# Swap by swap: an antibody Fv against a fungal DNA-binding domain protein

The target was a methylated-DNA-[protein]-cysteine S-methyltransferase DNA binding domain-containing protein from Mycosphaerellales.

Target sequence: MPRSEEAAMWYSAVYKAVQEVPYGRVTSYGHIARLLGYPERPRQVGICLKHLPEYADQPDARFNSTTVPWQRIINSKGIISHRGVGGAAKQEAALIQEGVEVTRGSLGERIIDFTVYGWFPPRLPSDREQEEMRAG

Starting Fv, numbered sequentially along each chain: VH: EVQLVQSGGGLVKPGGSLRLSCAASGIIYDDDLISWVRQAPGKGLEWVSVILDPRRINYADSVKGRFTISRDNSKNTLYLQMNSLRAEDTAVYYCARTSGALIPTQGFKYWGQGTLVTVSS VL: DIQMTQSPSSLSASVGDRVTITCRASQSIIPVVNWYQQKPGKAPKLLIYASSQLQSGVPSRFSGSGSETEFTLTISSLHPDDFATYYCQQVGPNIRFTFGQGTKVEIK

A model of the two together, with the target as the first chain:
Amino acid sequence: MPRSEEAAMWYSAVYKAVQEVPYGRVTSYGHIARLLGYPERPRQVGICLKHLPEYADQPDARFNSTTVPWQRIINSKGIISHRGVGGAAKQEAALIQEGVEVTRGSLGERIIDFTVYGWFPPRLPSDREQEEMRAG
Amino acid sequence: EVQLVQSGGGLVKPGGSLRLSCAASGIIYDDDLISWVRQAPGKGLEWVSVILDPRRINYADSVKGRFTISRDNSKNTLYLQMNSLRAEDTAVYYCARTSGALIPTQGFKYWGQGTLVTVSS
Amino acid sequence: DIQMTQSPSSLSASVGDRVTITCRASQSIIPVVNWYQQKPGKAPKLLIYASSQLQSGVPSRFSGSGSETEFTLTISSLHPDDFATYYCQQVGPNIRFTFGQGTKVEIK
Repeated sequence: MPRSEEAAMWYSAVYKAVQEVPYGRVTSYGHIARLLGYPERPRQVGICLKHLPEYADQPDARFNSTTVPWQRIINSKGIISHRGVGGAAKQEAALIQEGVEVTRGSLGERIIDFTVYGWFPPRLPSDREQEEMRAG
Repeated sequence: EVQLVQSGGGLVKPGGSLRLSCAASGIIYDDDLISWVRQAPGKGLEWVSVILDPRRINYADSVKGRFTISRDNSKNTLYLQMNSLRAEDTAVYYCARTSGALIPTQGFKYWGQGTLVTVSS
Repeated sequence: DIQMTQSPSSLSASVGDRVTITCRASQSIIPVVNWYQQKPGKAPKLLIYASSQLQSGVPSRFSGSGSETEFTLTISSLHPDDFATYYCQQVGPNIRFTFGQGTKVEIK
């Protein structure tokens, strides 16, 4: 399989996994990587989200900033990562729209309480459904 | 498929109370957005209330303090307790749910059949 | 709350016509706007979600577009089944929803 096809499959797998994160919940880059069977690739999940097309640029794309809930992915400390100018503020606004409370730490960091809003299943719901279909 | 069957409507005097129910069948997820939406006769749709989970509930300003949304997951049933009813609350009330909340919010795919509430003397 | 103003309030059209319905937000919003069709005596039916995504089972003659403050629903070639009232809907902060006031599409 060519490297370009392998990369495209990885991007698609990440976006589909992120699409499974429930409304009003958050998870970590590392947890998405683990759900996909590659727990060593949290940075590679982040790269996929950084490259997610904006809705305004590609409104009809299967994967864009309105069809993939990129806002629901934060770092393992429960902090919204800096993603360039204005990126953290956009993520905060999107999470507030979902009813997720965002607080400030002593250094101004944007914090979300994983005990309230966290989502850390052992398997993707889609993978669980496939196993149930095969078993049945 | 998910089906929503509503009950509990009727005629009530101003100041009275009424409890609406919306029973769901099919696969129900705890993370679904579930909402009440109403439509006064000849008028448009008006959002009334939403529940995601017990900590994340909201209400339209016109009903806040008078209406209480709740859900009983053991019965797959959504409730709307309506107190201090007014004539302007007269409407068909719909319950509505998102499509499996495991993906981005897709609007309300599933709707109940509607329940008429009439508030008059 | 964010207000969603639909235009026109009603329109008359013939089978085969292209129909465009506009929904304007009172301020710039995250482009997650949903569109519903409602026929008399029936519950609303979801057509478009996330501004531009066609709901499963909805004919491809329906499409959605828009960003910031202006969003549109387009029916490329009107069918007899499409005579109905259409509503846009957005999600505001803290899970607050607003609907447009509706657009009635009638037979000319």

All structures and binding effects here were predicted by computer, not measured.

## Light S52→N

Light S52, in CDR-L2, hydrogen-bonded to the backbone of target P59. The swap to asparagine greatly boosted predicted affinity, and this mutant became the incumbent.

Light N52 bonded to the same backbone, so the contacts alone did not explain the gain. Its longer amide side chain may have reached that target loop with better geometry.

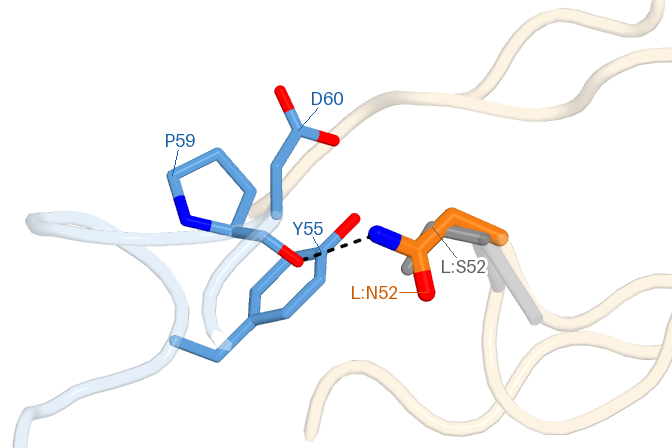
Light S52→N beside target Y55, P59 and D60, with the old side chain gray, the new one orange and target residues blue. The close-ups each come from a single predicted structure, whose polar contacts are dashed; the text counts only contacts that most of the models share.

## Heavy L102→S

Heavy L102, in CDR-H3, rested against target P125, S126 and E129. With serine there, the predicted binding verdict was steady, and the incumbent stayed.

Heavy S102 only grazed target Q19, E20 and P125. Giving up the leucine's packing cost so little that it probably was not an important anchor.

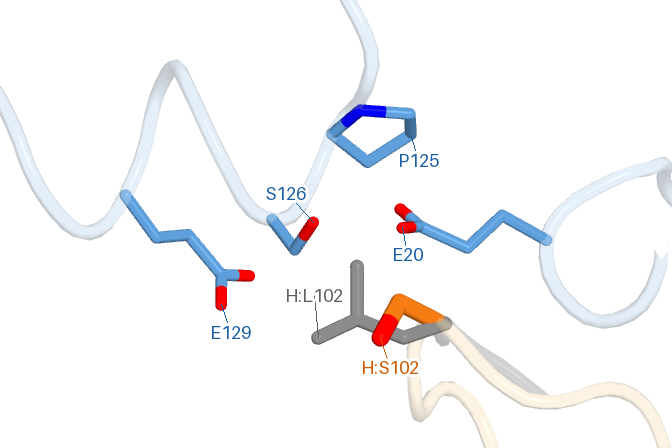
Heavy L102→S with target E20, P125, S126 and E129.

## Heavy L102→S and light Q53→R

The same heavy swap was paired with a change at light Q53, a CDR-L2 residue lying against target T67. For this binder, the pair was predicted to be about binding-neutral, and neither swap was kept.

Light R53 still met target T67 and hydrogen-bonded to the backbone of target P59 and A61. Heavy S102 bonded to the backbone of target E20, while light P31 lost contact with target T66. New hydrogen bonds often just replace bonds to water, which may be why these brought no net gain.

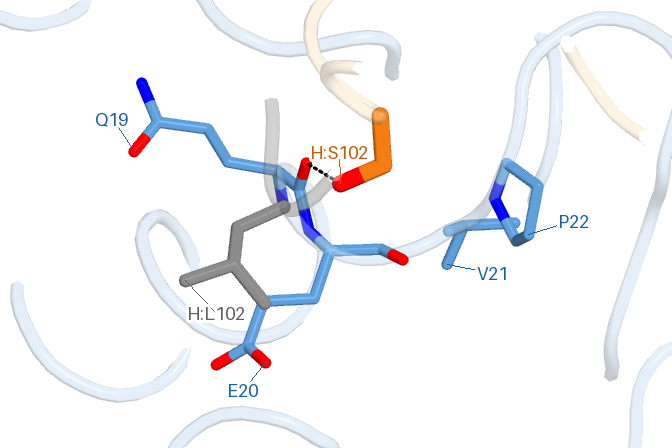
Heavy L102→S near target Q19, E20, V21 and P22, with the old binder overlaid on the new pose.

## Heavy A101→T and heavy L102→S

This mutant combined the serine swap with one next door at heavy A101, which had no consistent target contact. It was expected to bind about as well as the incumbent, which remained in place.

Heavy T101 found no lasting partner either, and heavy S102 merely brushed target Q19 and E20. This stretch of CDR-H3 appeared tolerant of small polar side chains.

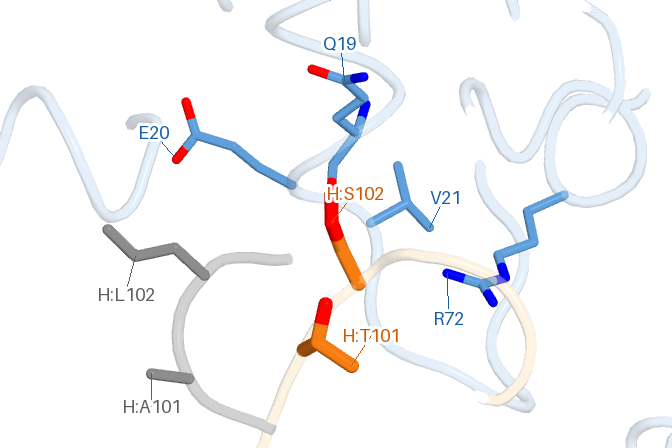
Heavy A101→T and L102→S near target Q19, E20, V21 and R72, with the old binder overlaid on the new pose.

## Heavy A101→T

Next, heavy A101, with no hold on the target, was changed alone. Here threonine kept predicted binding steady and was not adopted.

It too made no consistent contact, so its added methyl and hydroxyl groups likely had nothing on the target to grip or disturb.

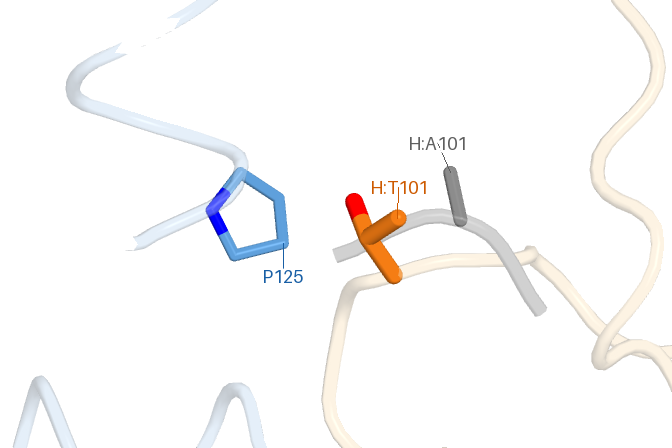
Heavy A101→T with target P125.

## Heavy D31→E and heavy L52→F

Heavy D31, in CDR-H1, sat against target P22, while heavy L52, in CDR-H2, lightly touched target Y23, G24 and E98. The double swap severely compromised predicted affinity and was dropped.

Heavy E31 kept its contact and added a salt bridge to target R128, and heavy F52 pressed on target Y23. But the pose shifted. Heavy Y29 gained contacts with target R128, E129 and E132, while heavy L33, R55 and R56 lost their packing against target Y23, V116 and G24, respectively. Extra bulk may have displaced the heavy chain, though neither swap could be singled out.

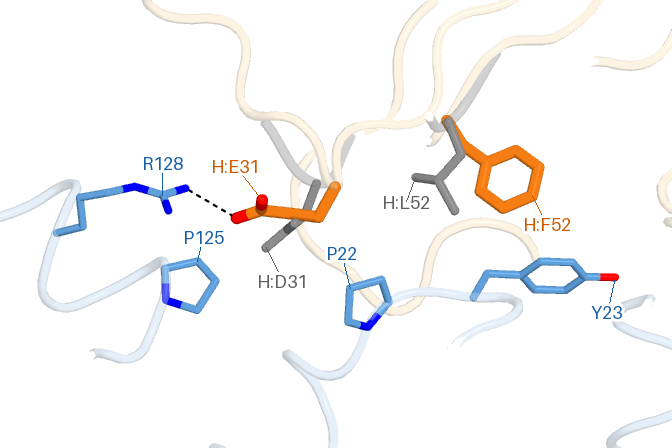
Heavy D31→E and L52→F with target P22, Y23, P125 and R128, the old binder overlaid on the new pose.

## Light P93→D

Light P93, in CDR-L3, made only glancing contact with target I96 and Q97. The computed binding verdict for aspartate was much worse, so proline stayed.

Light D93 just skimmed target Q97. Elsewhere, heavy R56 lost packing against target G24 and G99, and light S51 against target Y55. A new salt bridge from heavy D53 to target R25 and a backbone bond from light N94 to target Q97 did not compensate. Proline's rigid ring probably shaped the loop so that its neighbors could bond to the target helix.

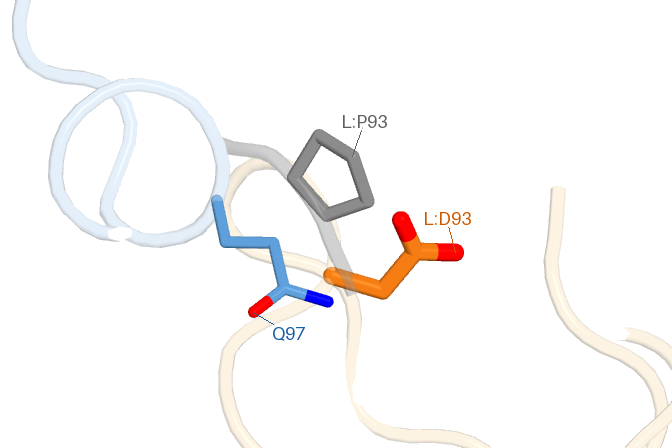
Light P93→D beside target Q97, with the old binder overlaid on the new pose.

## Light P93→G

The same proline, at the edge of target I96 and Q97, then became glycine. For this binder, the swap strongly hindered modelled binding and was discarded.

Light G93 scarcely reached target Q97. The heavy chain picked up some contacts, but heavy R56 lost its packing against target G99, and light P31 and S51 theirs against target T66 and Y55. With both a charged and a tiny neutral replacement faring badly, lost rigidity was a likelier cause than charge.

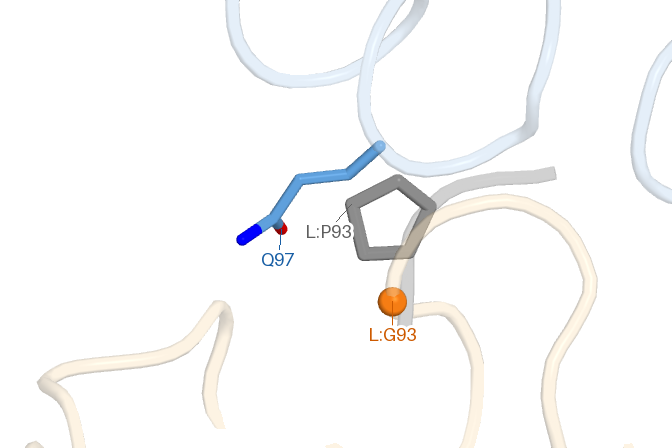
Light P93→G beside target Q97, with the old binder overlaid on the new pose.

## Heavy L102→S and light F97→I

Heavy L102, which lay against target P125, S126 and E129, was changed together with light F97, a CDR-L3 residue with no consistent target contact. This mutant was predicted to bind more avidly than the incumbent and replaced it, carrying both swaps forward.

Heavy S102 only grazed target Q19, and light I97 had no lasting target contact. Heavy R56 gained a hydrogen bond to the backbone of target E98, while light S51 and V91 lost packing against target Y55 and Q97. The benefit was probably indirect, perhaps a resettling of the loops. The serine alone had been neutral, which pointed to the isoleucine or to the combination.

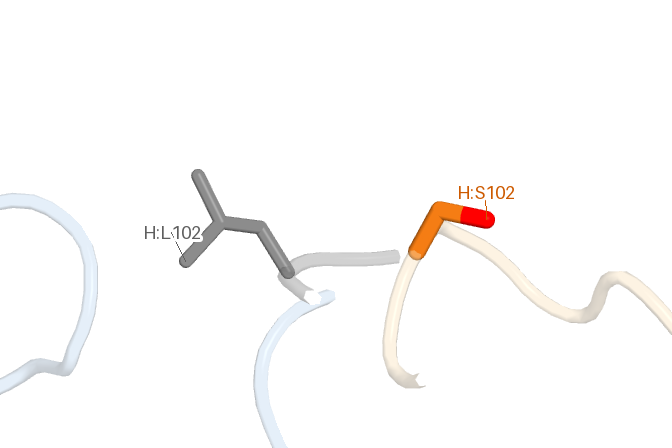
Heavy L102→S, with the old binder overlaid on the new pose and no target residue near enough to draw.

## Heavy R56→N

Heavy R56, in CDR-H2, hydrogen-bonded to the backbone of target G24 and E98 and lay against target G24, G99 and Y117, close to the like charge of target R25. Here asparagine sharply lowered predicted binding, and the incumbent held.

The mutant could not be placed reliably on the target. Asparagine was probably too short to span the segments that arginine tied together, a role that seemed to outweigh any charge repulsion.

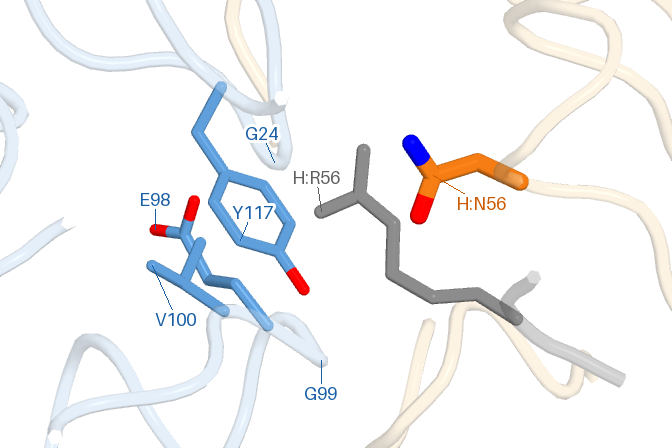
Heavy R56→N with target G24, E98, G99, V100 and Y117.

## Heavy L52→Q and light P93→G

In the incumbent, heavy L52 leaned on target Y23, and light P93 brushed target I96 and Q97. Swapping them for glutamine and glycine badly compromised predicted affinity, and neither change was kept.

Heavy Q52 hydrogen-bonded to the backbone of target Y23, and heavy D31 and D53 formed salt bridges with target R25. However, heavy R56 lost its bond to target G24 and its contact with target Y117, and light V91 lost its bond to target Q97. The glycine had already been damaging alone, so the glutamine's share was unclear.

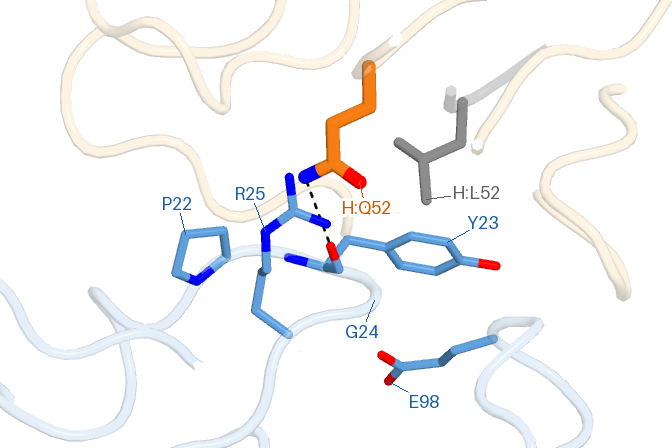
Heavy L52→Q with target P22, Y23, G24, R25 and E98.

## Light S51→T and light I95→V

Light S51, in CDR-L2, just reached target Y55. Light I95, in CDR-L3, shared a backbone hydrogen bond with target Q97 and covered target E98 and G99. The predicted binding verdict for the pair was worse, leaving the incumbent unchanged.

Light T51 settled against target Y55. Light V95 kept the backbone bond and the contact with target E98 but no longer reached target G99, and heavy I103 lost target Q19. Valine's shorter reach was a plausible cause, although neither swap was tested separately.

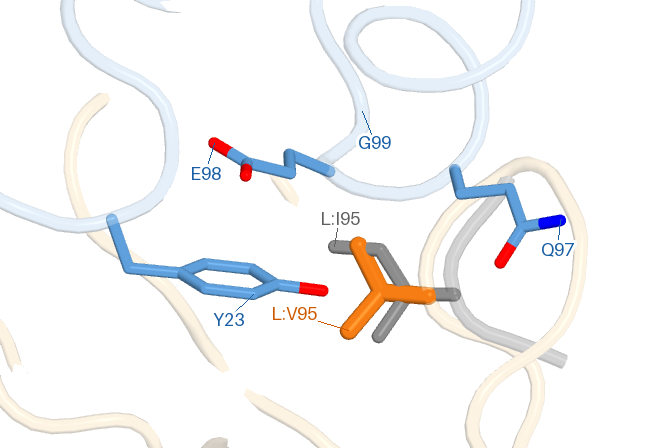
Light I95→V with target Y23, Q97, E98 and G99.

## Heavy L52→N

This time heavy L52, resting on target Y23, was replaced on its own. For this binder, asparagine greatly hindered predicted binding and was set aside.

Heavy N52 made only faint contact with target Y23 and G24. Heavy P104 took over from heavy I103 at target Q19, and heavy D31 and D53 again formed salt bridges with target R25. The tyrosine seemed to favor a nonpolar partner of about leucine's size, a reading consistent with the earlier double mutants containing phenylalanine or glutamine.

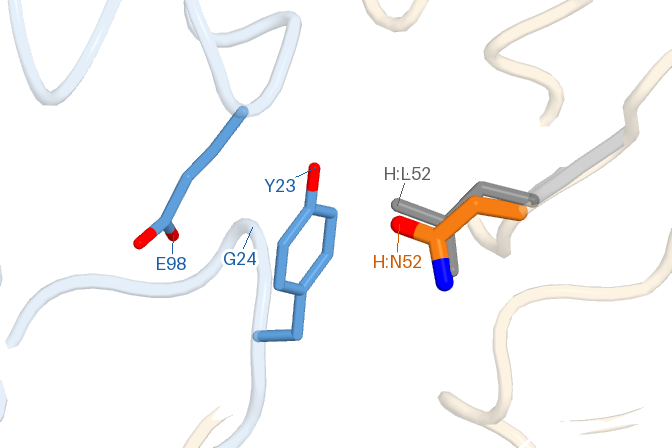
Heavy L52→N with target Y23, G24 and E98.

## Light V91→A

Light V91, in CDR-L3, hydrogen-bonded through its backbone to target Q97. The alanine mutant was expected to bind far less avidly than the incumbent, so valine stayed.

No dependable pose emerged, leaving no new contacts to interpret. Alanine has the same backbone groups, so the branched valine side chain may have been bracing the loop in position for that bond.

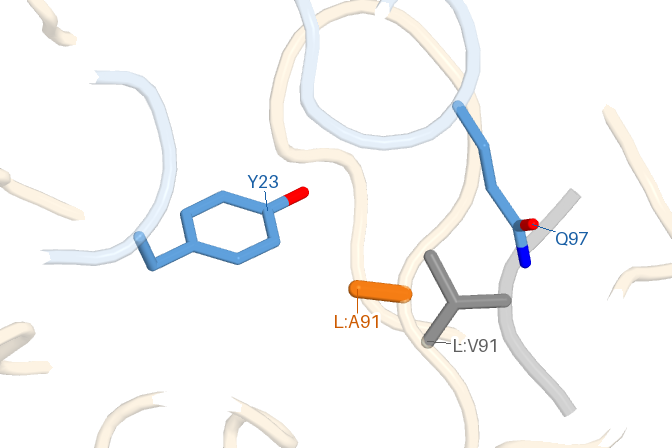
Light V91→A with target Y23 and Q97.

## Heavy D31→I and heavy R56→N

Heavy D31 touched target P22, and heavy R56 linked target G24, E98, G99 and Y117. Here the two swaps lowered computed binding steeply and were not retained.

The binder's placement was again uncertain. Losing the arginine had done that alone, so this mutant said little about isoleucine at heavy position 31.

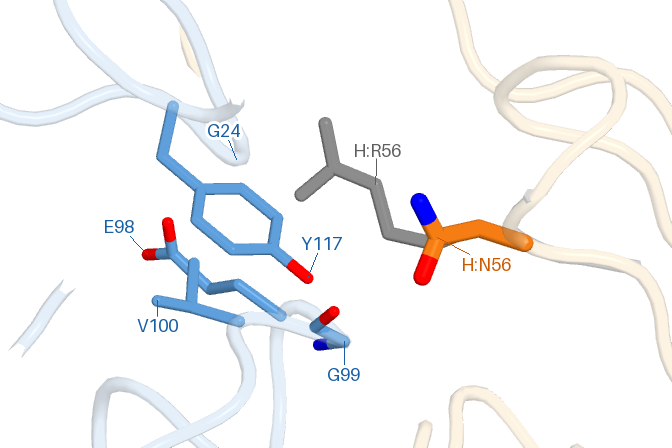
Heavy R56→N with target G24, E98, G99, V100 and Y117, the mutant overlaid on the earlier design's pose.

## Heavy R56→Y and light N94→E

Heavy R56, bonded to target G24 and E98, was changed along with light N94, whose backbone in CDR-L3 paired with that of target I96. The double swap heavily compromised predicted affinity, and the incumbent stood.

There was no trustworthy pose to inspect. Tyrosine probably could not reproduce arginine's hydrogen bonding, and glutamate may have been unwelcome near target E98, but their effects could not be separated.

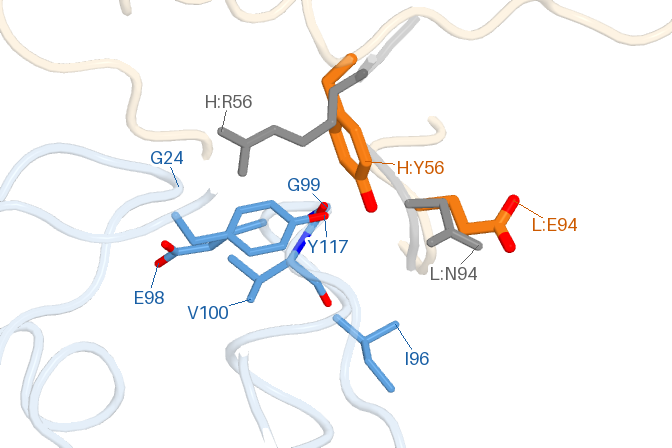
Heavy R56→Y and light N94→E with target G24, I96, E98, G99, V100 and Y117, the mutant overlaid on the earlier design's pose.

## The resulting design

The best design carried light S52→N, heavy L102→S and light F97→I. It had a confidently modelled interface and was predicted to bind far better than the starting Fv.

Final sequence: VH: EVQLVQSGGGLVKPGGSLRLSCAASGIIYDDDLISWVRQAPGKGLEWVSVILDPRRINYADSVKGRFTISRDNSKNTLYLQMNSLRAEDTAVYYCARTSGASIPTQGFKYWGQGTLVTVSS VL: DIQMTQSPSSLSASVGDRVTITCRASQSIIPVVNWYQQKPGKAPKLLIYASNQLQSGVPSRFSGSGSETEFTLTISSLHPDDFATYYCQQVGPNIRITFGQGTKVEIK

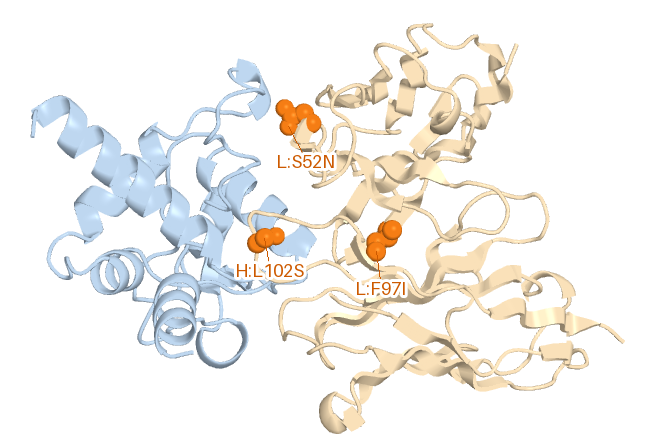
The whole final complex, with the target pale blue, the binder pale orange and side chains that differ from the start as orange spheres.

## What this target wants from a binder

On the heavy chain, the predictions favored arginine at position 56, long enough to bond to the backbone of both target G24 and E98 while lying against target Y117. They also favored a medium-sized nonpolar side chain at heavy 52, where leucine joined heavy L33 and Q106 around target Y23. Heavy 101 and 102 tolerated small polar residues.

On the light chain, the predictions favored asparagine over serine at position 52, facing the backbone of target P59, with light P31, G66 and S67 holding target Y55 nearby. CDR-L3 gripped target I96 and Q97 through the backbones of light V91, N94 and I95. That grip appeared to need a branched valine at light 91 and a rigid proline at light 93. Isoleucine was the preferred residue at light 95 and 97, though only on the evidence of paired swaps.

The predictions argued against shortening heavy R56, making heavy L52 polar or loosening CDR-L3. Extra salt bridges to target R25 or R128 repeatedly appeared in mutants that fared much worse, so the favored designs were those that kept the loop shapes, the backbone hydrogen bonds and the packing around target Y23.